# Side-chain edits in a minibinder against a Mucilaginibacter plasmid stabilization protein

The target is a plasmid stabilization protein from Mucilaginibacter.

Target sequence: MAKEVILMPLALANYETIIEYLLSDWNEKVTNDFIKRFNQVCNFILDSPDIYPYIDKVKRVQRCVLTKHNVIYFVVTPDAVKILTIFDSRQNPEKLLSVF

Starting binder sequence: QNFEEVVAEFLAKLFKGKLGKKELKKVLYIFKEKAVKALEKLLEEEDEENEEEKEELFDILMDFFLDFISAVKKGDFDKVKKNINKFKKELAAR

A model of the two together, with the target as the first chain:
């Protein structure tokens, strides 16, 4: 059974970019609120991954809305939930297409 | 069945004290599924005139969903009641 959430390299870079943006353009409180929500959502995905919609049933890619602007794309394996990307709708959509 | 009905049914069973662990898991699973669908539907609605209000409503629903589920899983029903009251207060302010 999946026991952990793993951020794949692109998702980790996406996450770090979001954190840098929030710290730069907003403040520490907004940034900490995002981190808290991200961790909570990761735990929910790990606990009940099958409730989240598929965007690609062949590759078994699912999505989970994190904020109005951020969507998590992930796959479930026997060992882990692997987060592929963390999409930000305020940025260039071409980054999402290059992952799929 | 809409999101408000799912919450009402869950609360009725919770306050009657008739939720065993298996029943809690079943009701909680249904609640999670309906909440995710409600959040997805809210983001897909096109209403450019009220975009900020939609974003605020999304955050209210998401925070309630996450905090409520966490409190129910821990069996902290005093916190469940506080989360429900906060949620109702935030919705009424709209």
């Amino acid at each position: 059974m999946a026991k952990e959430v793993i951020l794949m390299p692109l998702a980790l870079a996406n996450y770090e970019t979001i954190i840098e943006y929030l710290l730069s353009d907003w403040n520490e409180k907004v940034t900490n609120d995002f981190i808290k929500r991200f961790n909570q959502v990761c735990n929910f995905i790990l606990d009940s991954p099958d409730i989240y919609p598929y965007i690609d049933k062949v590759k078994r890619v699912q999505r989970c809305v994190l904020t109005k602007h951020n969507v998590i794309y992930f796959v479930v394996t026997p060992d882990a939930v692997k987060i592929l990307t963390i999409f930000d709708s305020r940025q260039n959509p071409e980054k999402l297409l290059s992952v799929f | 069945q809409n999101f408000e009905e799912v919450v009402a049914e869950f609360l009725a069973k919770l306050f009657k004290g008739k939720l065993g662990k298996k029943e809690l898991k079943k009701v909680l699973y249904i609640f999670k599924e309906k909440a995710v669908k409600a959040l997805e539907k809210l983001l897909e609605e096109e209403d450019e005139e009220n975009e900020e209000e939609k974003e605020e409503l999304f955050d209210i629903l998401m925070d309630f969903f996450l905090d409520f589920i966490s409190a129910v899983k821990k069996g902290d029903f005093d916190k469940v009641k506080k989360n429900i009251n906060k949620f109702k207060k935030e919705l009424a302010a709209r």

All structures and all effects on binding described here are computed estimates, not measurements.

## 1. M62K

The edit M62K, in binder helix 3, scores far below the starting design, which remains the reference, meaning the best design so far. Binder M62 rests against target R37, whereas the lysine variant cannot be placed on the target with confidence. Methionine can lie along the hydrocarbon part of an arginine without adding charge. Lysine probably gives up this fit and brings like charges together.

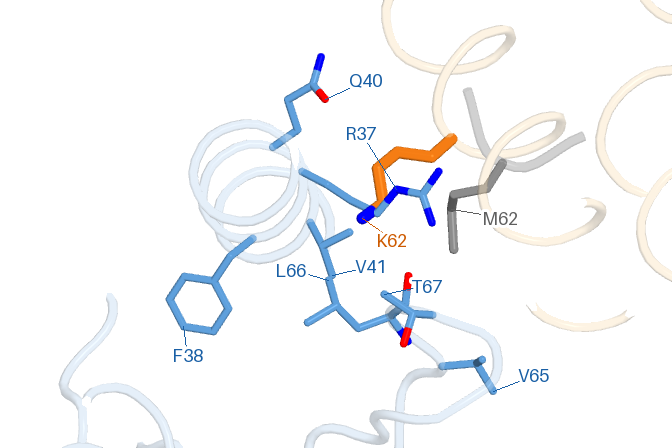
M62K superimposed on the reference pose near target R37, V41 and V65, with the old side chain gray, the new one orange and target residues blue. Throughout, dashed lines are the polar contacts of just the one model drawn; the discussion ignores those that don't recur across predictions.

## 2. E40V

In binder helix 2, E40V is strongly disfavored by the calculation. The original glutamate forms a salt bridge with target R63. Valine is short and uncharged, so it cannot make that pairing, which may be why no reliable bound arrangement emerges.

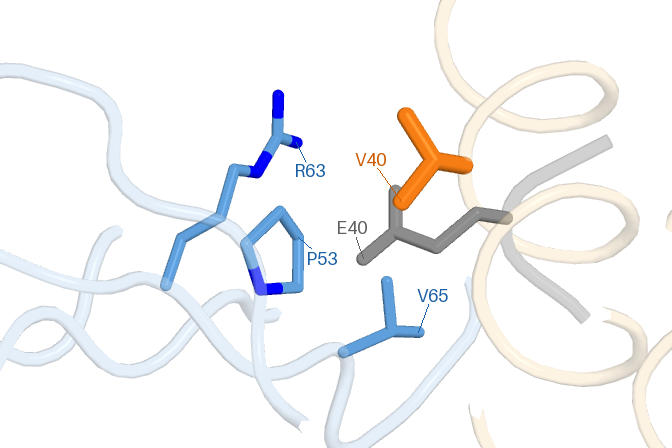
E40V beside target P53, R63 and V65.

## 3. E44V

E44V, one turn farther along helix 2, is predicted to weaken binding and is not retained. Binder E44 has no persistent contact with the target, yet the position of the valine variant in the complex is uncertain. The contacts do not explain the decline, although valine's modest helix propensity could contribute.

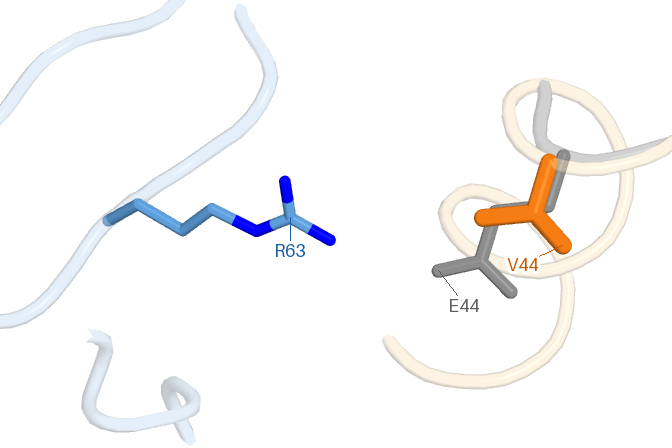
E44V shown with target R63.

## 4. E40R

With E40R, the design is much less likely to bind, by the model. The edit reverses the charge that pairs with target R63, and the variant has no well-defined binding mode. Repulsion between the arginines is plausible, but neutral valine also fares poorly, so loss of the salt bridge is the simpler shared explanation.

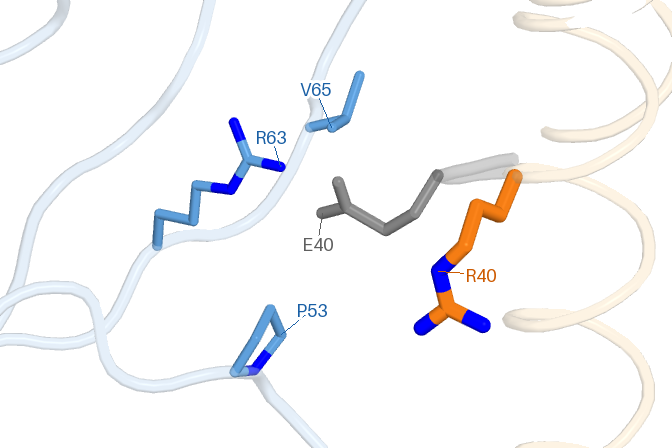
E40R overlaid on the reference pose, with target P53, R63 and V65.

## 5. A12G

The calculation strongly favors A12G, in binder helix 1, and this variant becomes the reference. Neither alanine nor glycine makes a lasting contact with the target, so the contacts leave the gain unexplained. Glycine usually destabilizes a helix. Removing the methyl group might here let the binder's helices settle differently against one another, but that is conjecture.

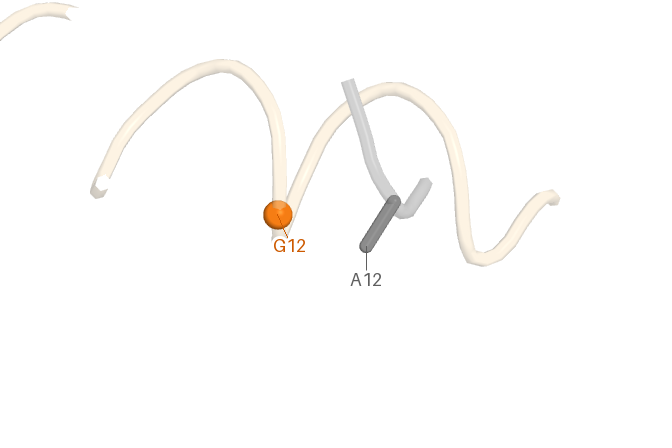
A12G, with no target residue near enough to be drawn.

## 6. I69W

I69W, in binder helix 3, scores far below the new reference. Both isoleucine and tryptophan lie against target F44, and the variant also gains a contact between binder K32 and target I51. The bulky indole may fit poorly beside the phenyl ring even though the two still touch. An added contact does not by itself make a better design.

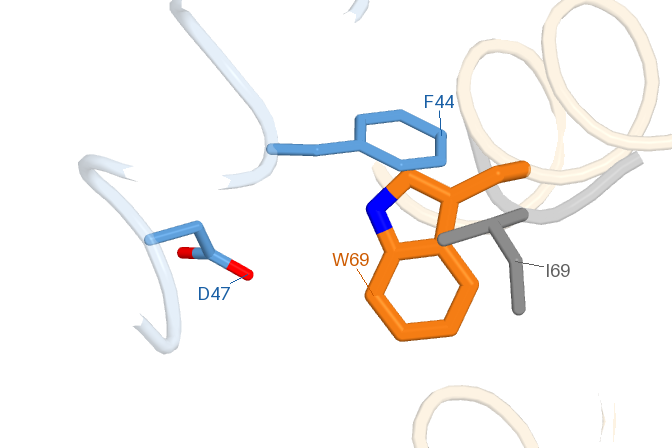
I69W next to target F44 and D47.

## 7. I69T

At the same position, I69T is predicted to strengthen binding, and it joins A12G in the reference. Threonine preserves the contact with target F44. It is β-branched like isoleucine, but smaller and more polar. Together with step 6, this suggests that a compact side chain suits the site, although the effects of size and polarity cannot be separated.

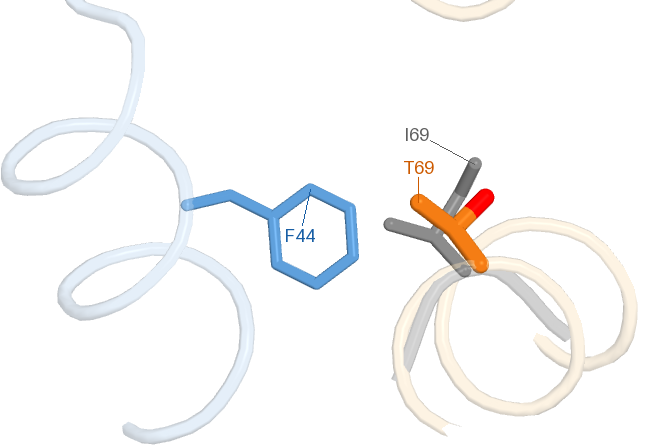
I69T next to target F44.

## 8. L66M

A large loss of binding is predicted for L66M in binder helix 3. Leucine sits against Q40, V41 and F44 on a target helix, and methionine reaches the same residues, so the identity of the partners does not account for the result. The branched leucine may fill this site more snugly, and the more flexible methionine may cost more to hold in place.

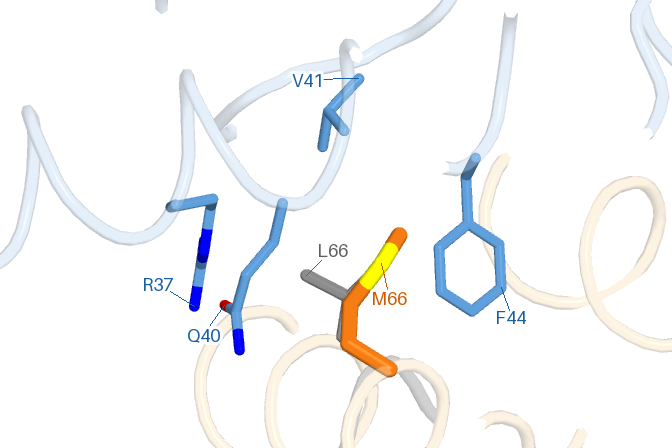
Binder L66M among target R37, Q40, V41 and F44.

## 9. F58Q

The helix 3 edit F58Q makes binding much less likely, according to the model. In the reference, the ring of binder F58 lies against V65 and T67 on a target strand. With glutamine, no dependable complex is obtained. A flexible, polar amide is probably a poor substitute for the broad nonpolar face that covers this patch.

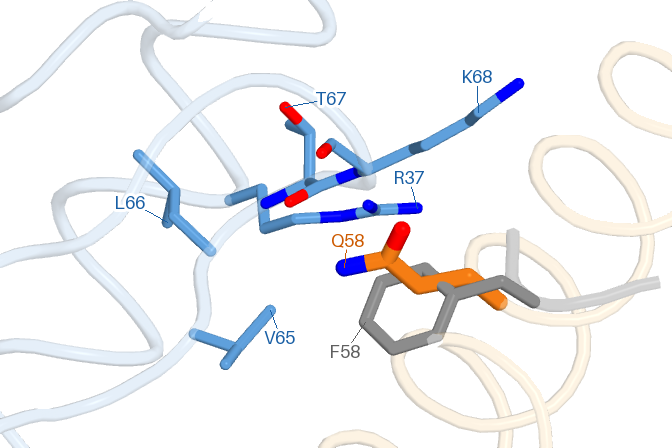
F58Q placed on the reference pose, with target R37, V65, L66, T67 and K68.

## 10. D67P

D67P is heavily disfavored by the calculation. Binder D67 forms a hydrogen bond with target Q40, and the placement of the proline variant is unresolved. Proline removes the carboxylate and also lacks the backbone NH needed within a helix. It may therefore distort helix 3, which carries much of the interface, so this step does not isolate the value of the hydrogen bond.

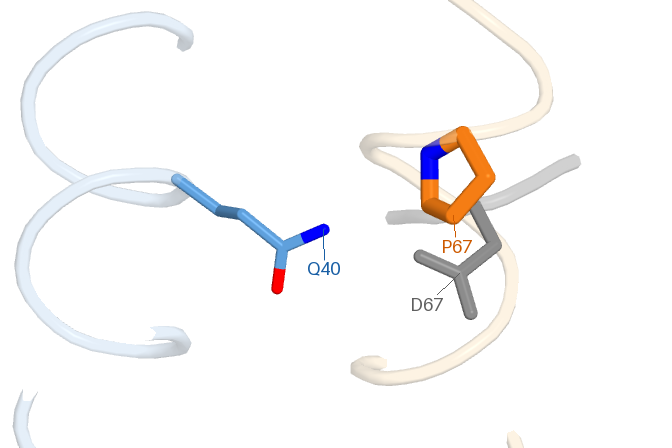
D67P superimposed on the reference pose beside target Q40.

## 11. F58S

The F58S variant scores far below the reference. Serine is too small to replace the phenyl ring across target V65 and T67, and the model again finds no convincing way to seat the binder. Polar residues of different lengths give similar outcomes here, which points to a need for nonpolar bulk.

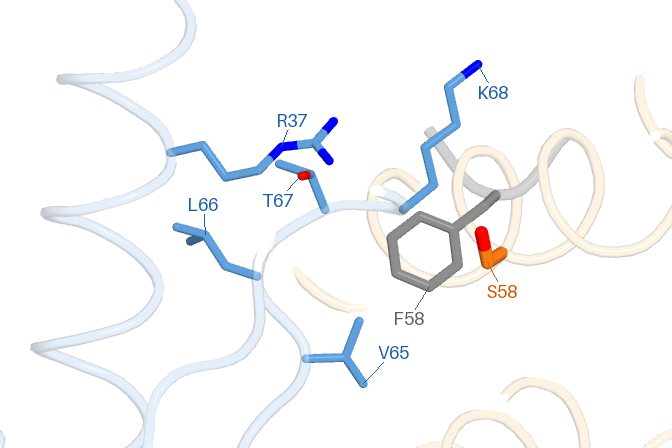
F58S near target V65, L66, T67 and K68.

## 12. L66V

Shortening the binder side chain with L66V is predicted to weaken binding greatly. Leucine spans target Q40, V41 and F44, whereas the valine variant has no clear bound orientation. Valine is still hydrophobic, but it branches closer to the backbone and is less suited to a helix. It may fall short of the surface that leucine covers.

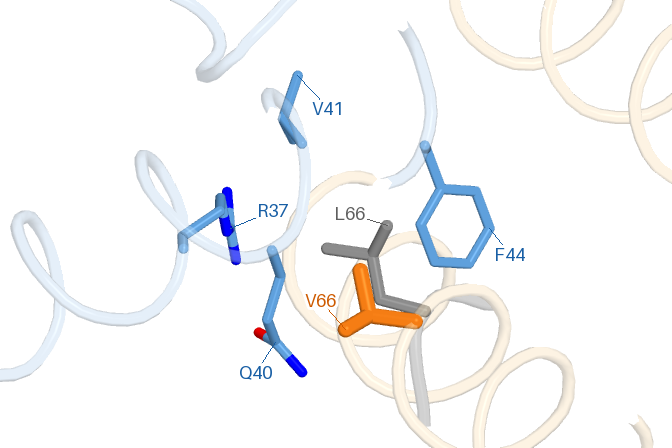
Binder L66V overlaid on the reference pose, with target R37, Q40, V41 and F44.

## 13. M62L

M62L leaves the design far less likely to bind, by the model. The reference methionine leans on target R37, and with leucine the geometry of the complex becomes uncertain. Leucine is neutral, so the repulsion proposed in step 1 cannot explain both results. The site seems to prefer a chain that is at once nonpolar, unbranched and flexible.

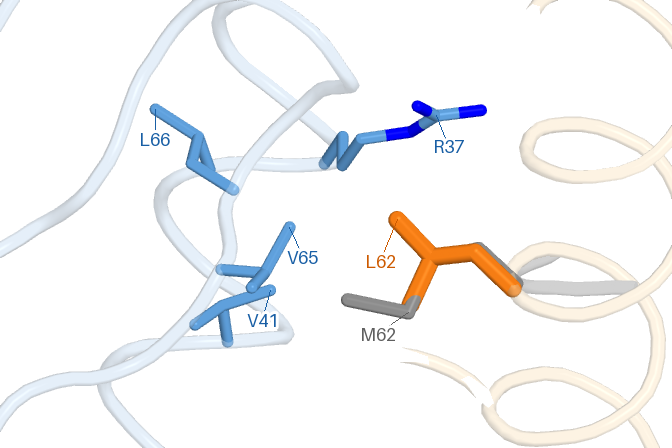
M62L with target R37, V41, V65 and L66.

## 14. D59T

The calculation strongly disfavors D59T in binder helix 3. Aspartate engages target R37 through a salt bridge and a hydrogen bond involving the backbone, while threonine keeps no stable target contact. The losses extend along the helix: binder E55 loses its hydrogen bond to target H69, binder M62 its contact with target R37, and binder L66 its contact with target Q40. The aspartate may thus hold the arginine in place and help seat the neighboring turns.

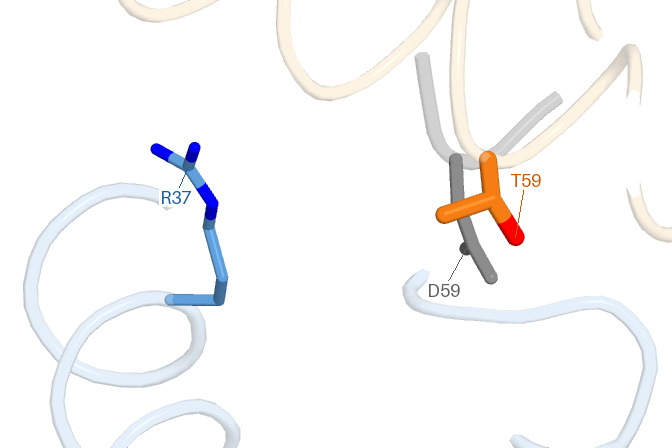
D59T beside target R37.

## 15. L66Y

With L66Y, the binder scores far below the reference. Leucine's packing against target Q40, V41 and F44 gives way to a complex that cannot be modelled reliably. Tyrosine could in principle pair with the ring of target F44, but it may be too large for the space. Methionine, valine and tyrosine all fare poorly, suggesting that this site selects for leucine's particular shape.

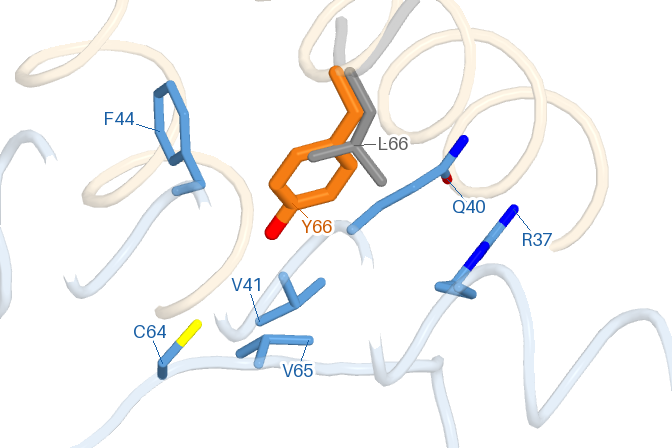
Binder L66Y among target R37, Q40, V41, F44, C64 and V65.

## 16. E40L

E40L is predicted to weaken binding sharply. In the current reference, binder E40 touches target P53 and V65 as well as pairing with target R63. Leucine might seem suited to those nonpolar neighbors, but the variant has no trustworthy placement. As with valine and arginine, the missing negative charge is the likely cause.

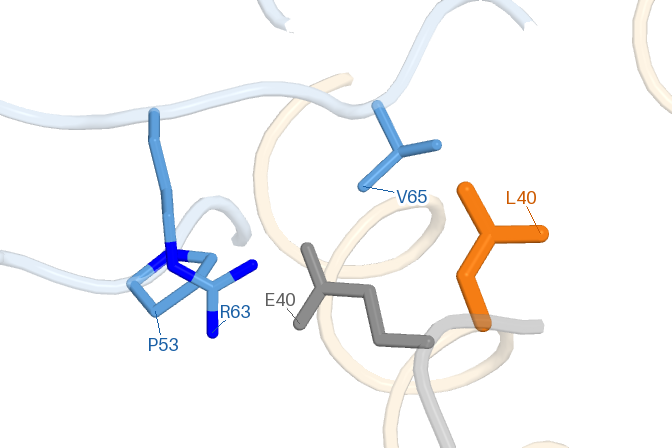
E40L placed on the reference pose near target P53, R63 and V65.

## 17. L43A

L43A, in binder helix 2, is favored by the calculation and is carried forward. Leucine lies against target V65 and K68. Alanine still touches the valine but now engages the lysine through a backbone hydrogen bond. Nearby, binder loop residue E45 gains a backbone hydrogen bond to target K68, binder K54 comes to rest against that lysine, and binder E51 gains a hydrogen bond to target H69. The smaller side chain probably lets this target loop sit closer to the binder.

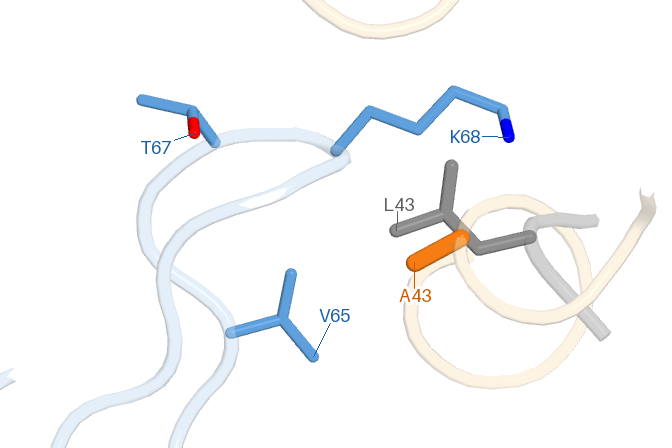
L43A with target V65, T67 and K68.

## Final design and predicted preferences of the target

The best design combines A12G, L43A and I69T. It scores far above the starting design, and its interface is predicted with confidence.

Final binder sequence: QNFEEVVAEFLGKLFKGKLGKKELKKVLYIFKEKAVKALEKLAEEEDEENEEEKEELFDILMDFFLDFTSAVKKGDFDKVKKNINKFKKELAAR

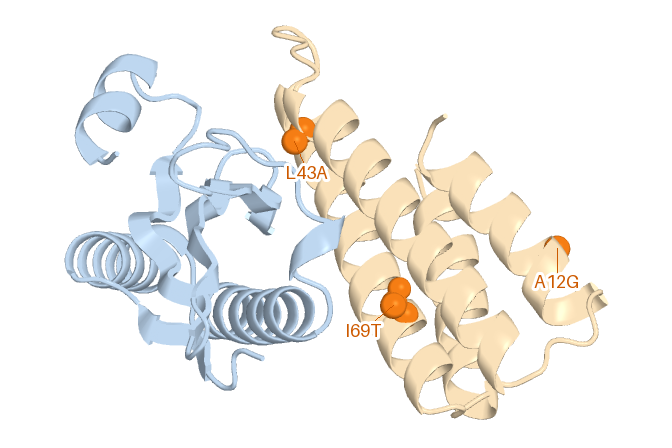
The whole final complex, with the target pale blue, the binder pale orange and the edits A12G, L43A and I69T as orange spheres.

The predictions favor closely fitted nonpolar side chains along binder helix 3. These are phenylalanine at 58 against target V65, T67 and K68, methionine at 62 against target R37, and leucine at 66 against target Q40, V41 and F44. They also favor acidic partners for the target's arginines, with binder E40 facing target R63 and binder D59 facing target R37. Other modelled contacts are untested by edits, including binder Y29 and V36 on target I51, binder F65 on target F44, and the salt bridges from binder K32 and K73 to target D47.

Smaller residues are preferred at binder position 43, where alanine appears to make room for target K68, and at 69, where threonine keeps contact with target F44. Glycine at binder position 12 is strongly favored for reasons the contacts do not reveal.

In the binder, the predictions argue against removing the negative charge at 40 or 59, placing polar residues at 58, or introducing lysine at 62, tyrosine at 66, proline at 67 or tryptophan at 69. Valine at 44 carries a smaller penalty. Even conservative hydrophobic exchanges at 62 and 66 are strongly disfavored, so side-chain shape appears to matter at those positions along with nonpolar character.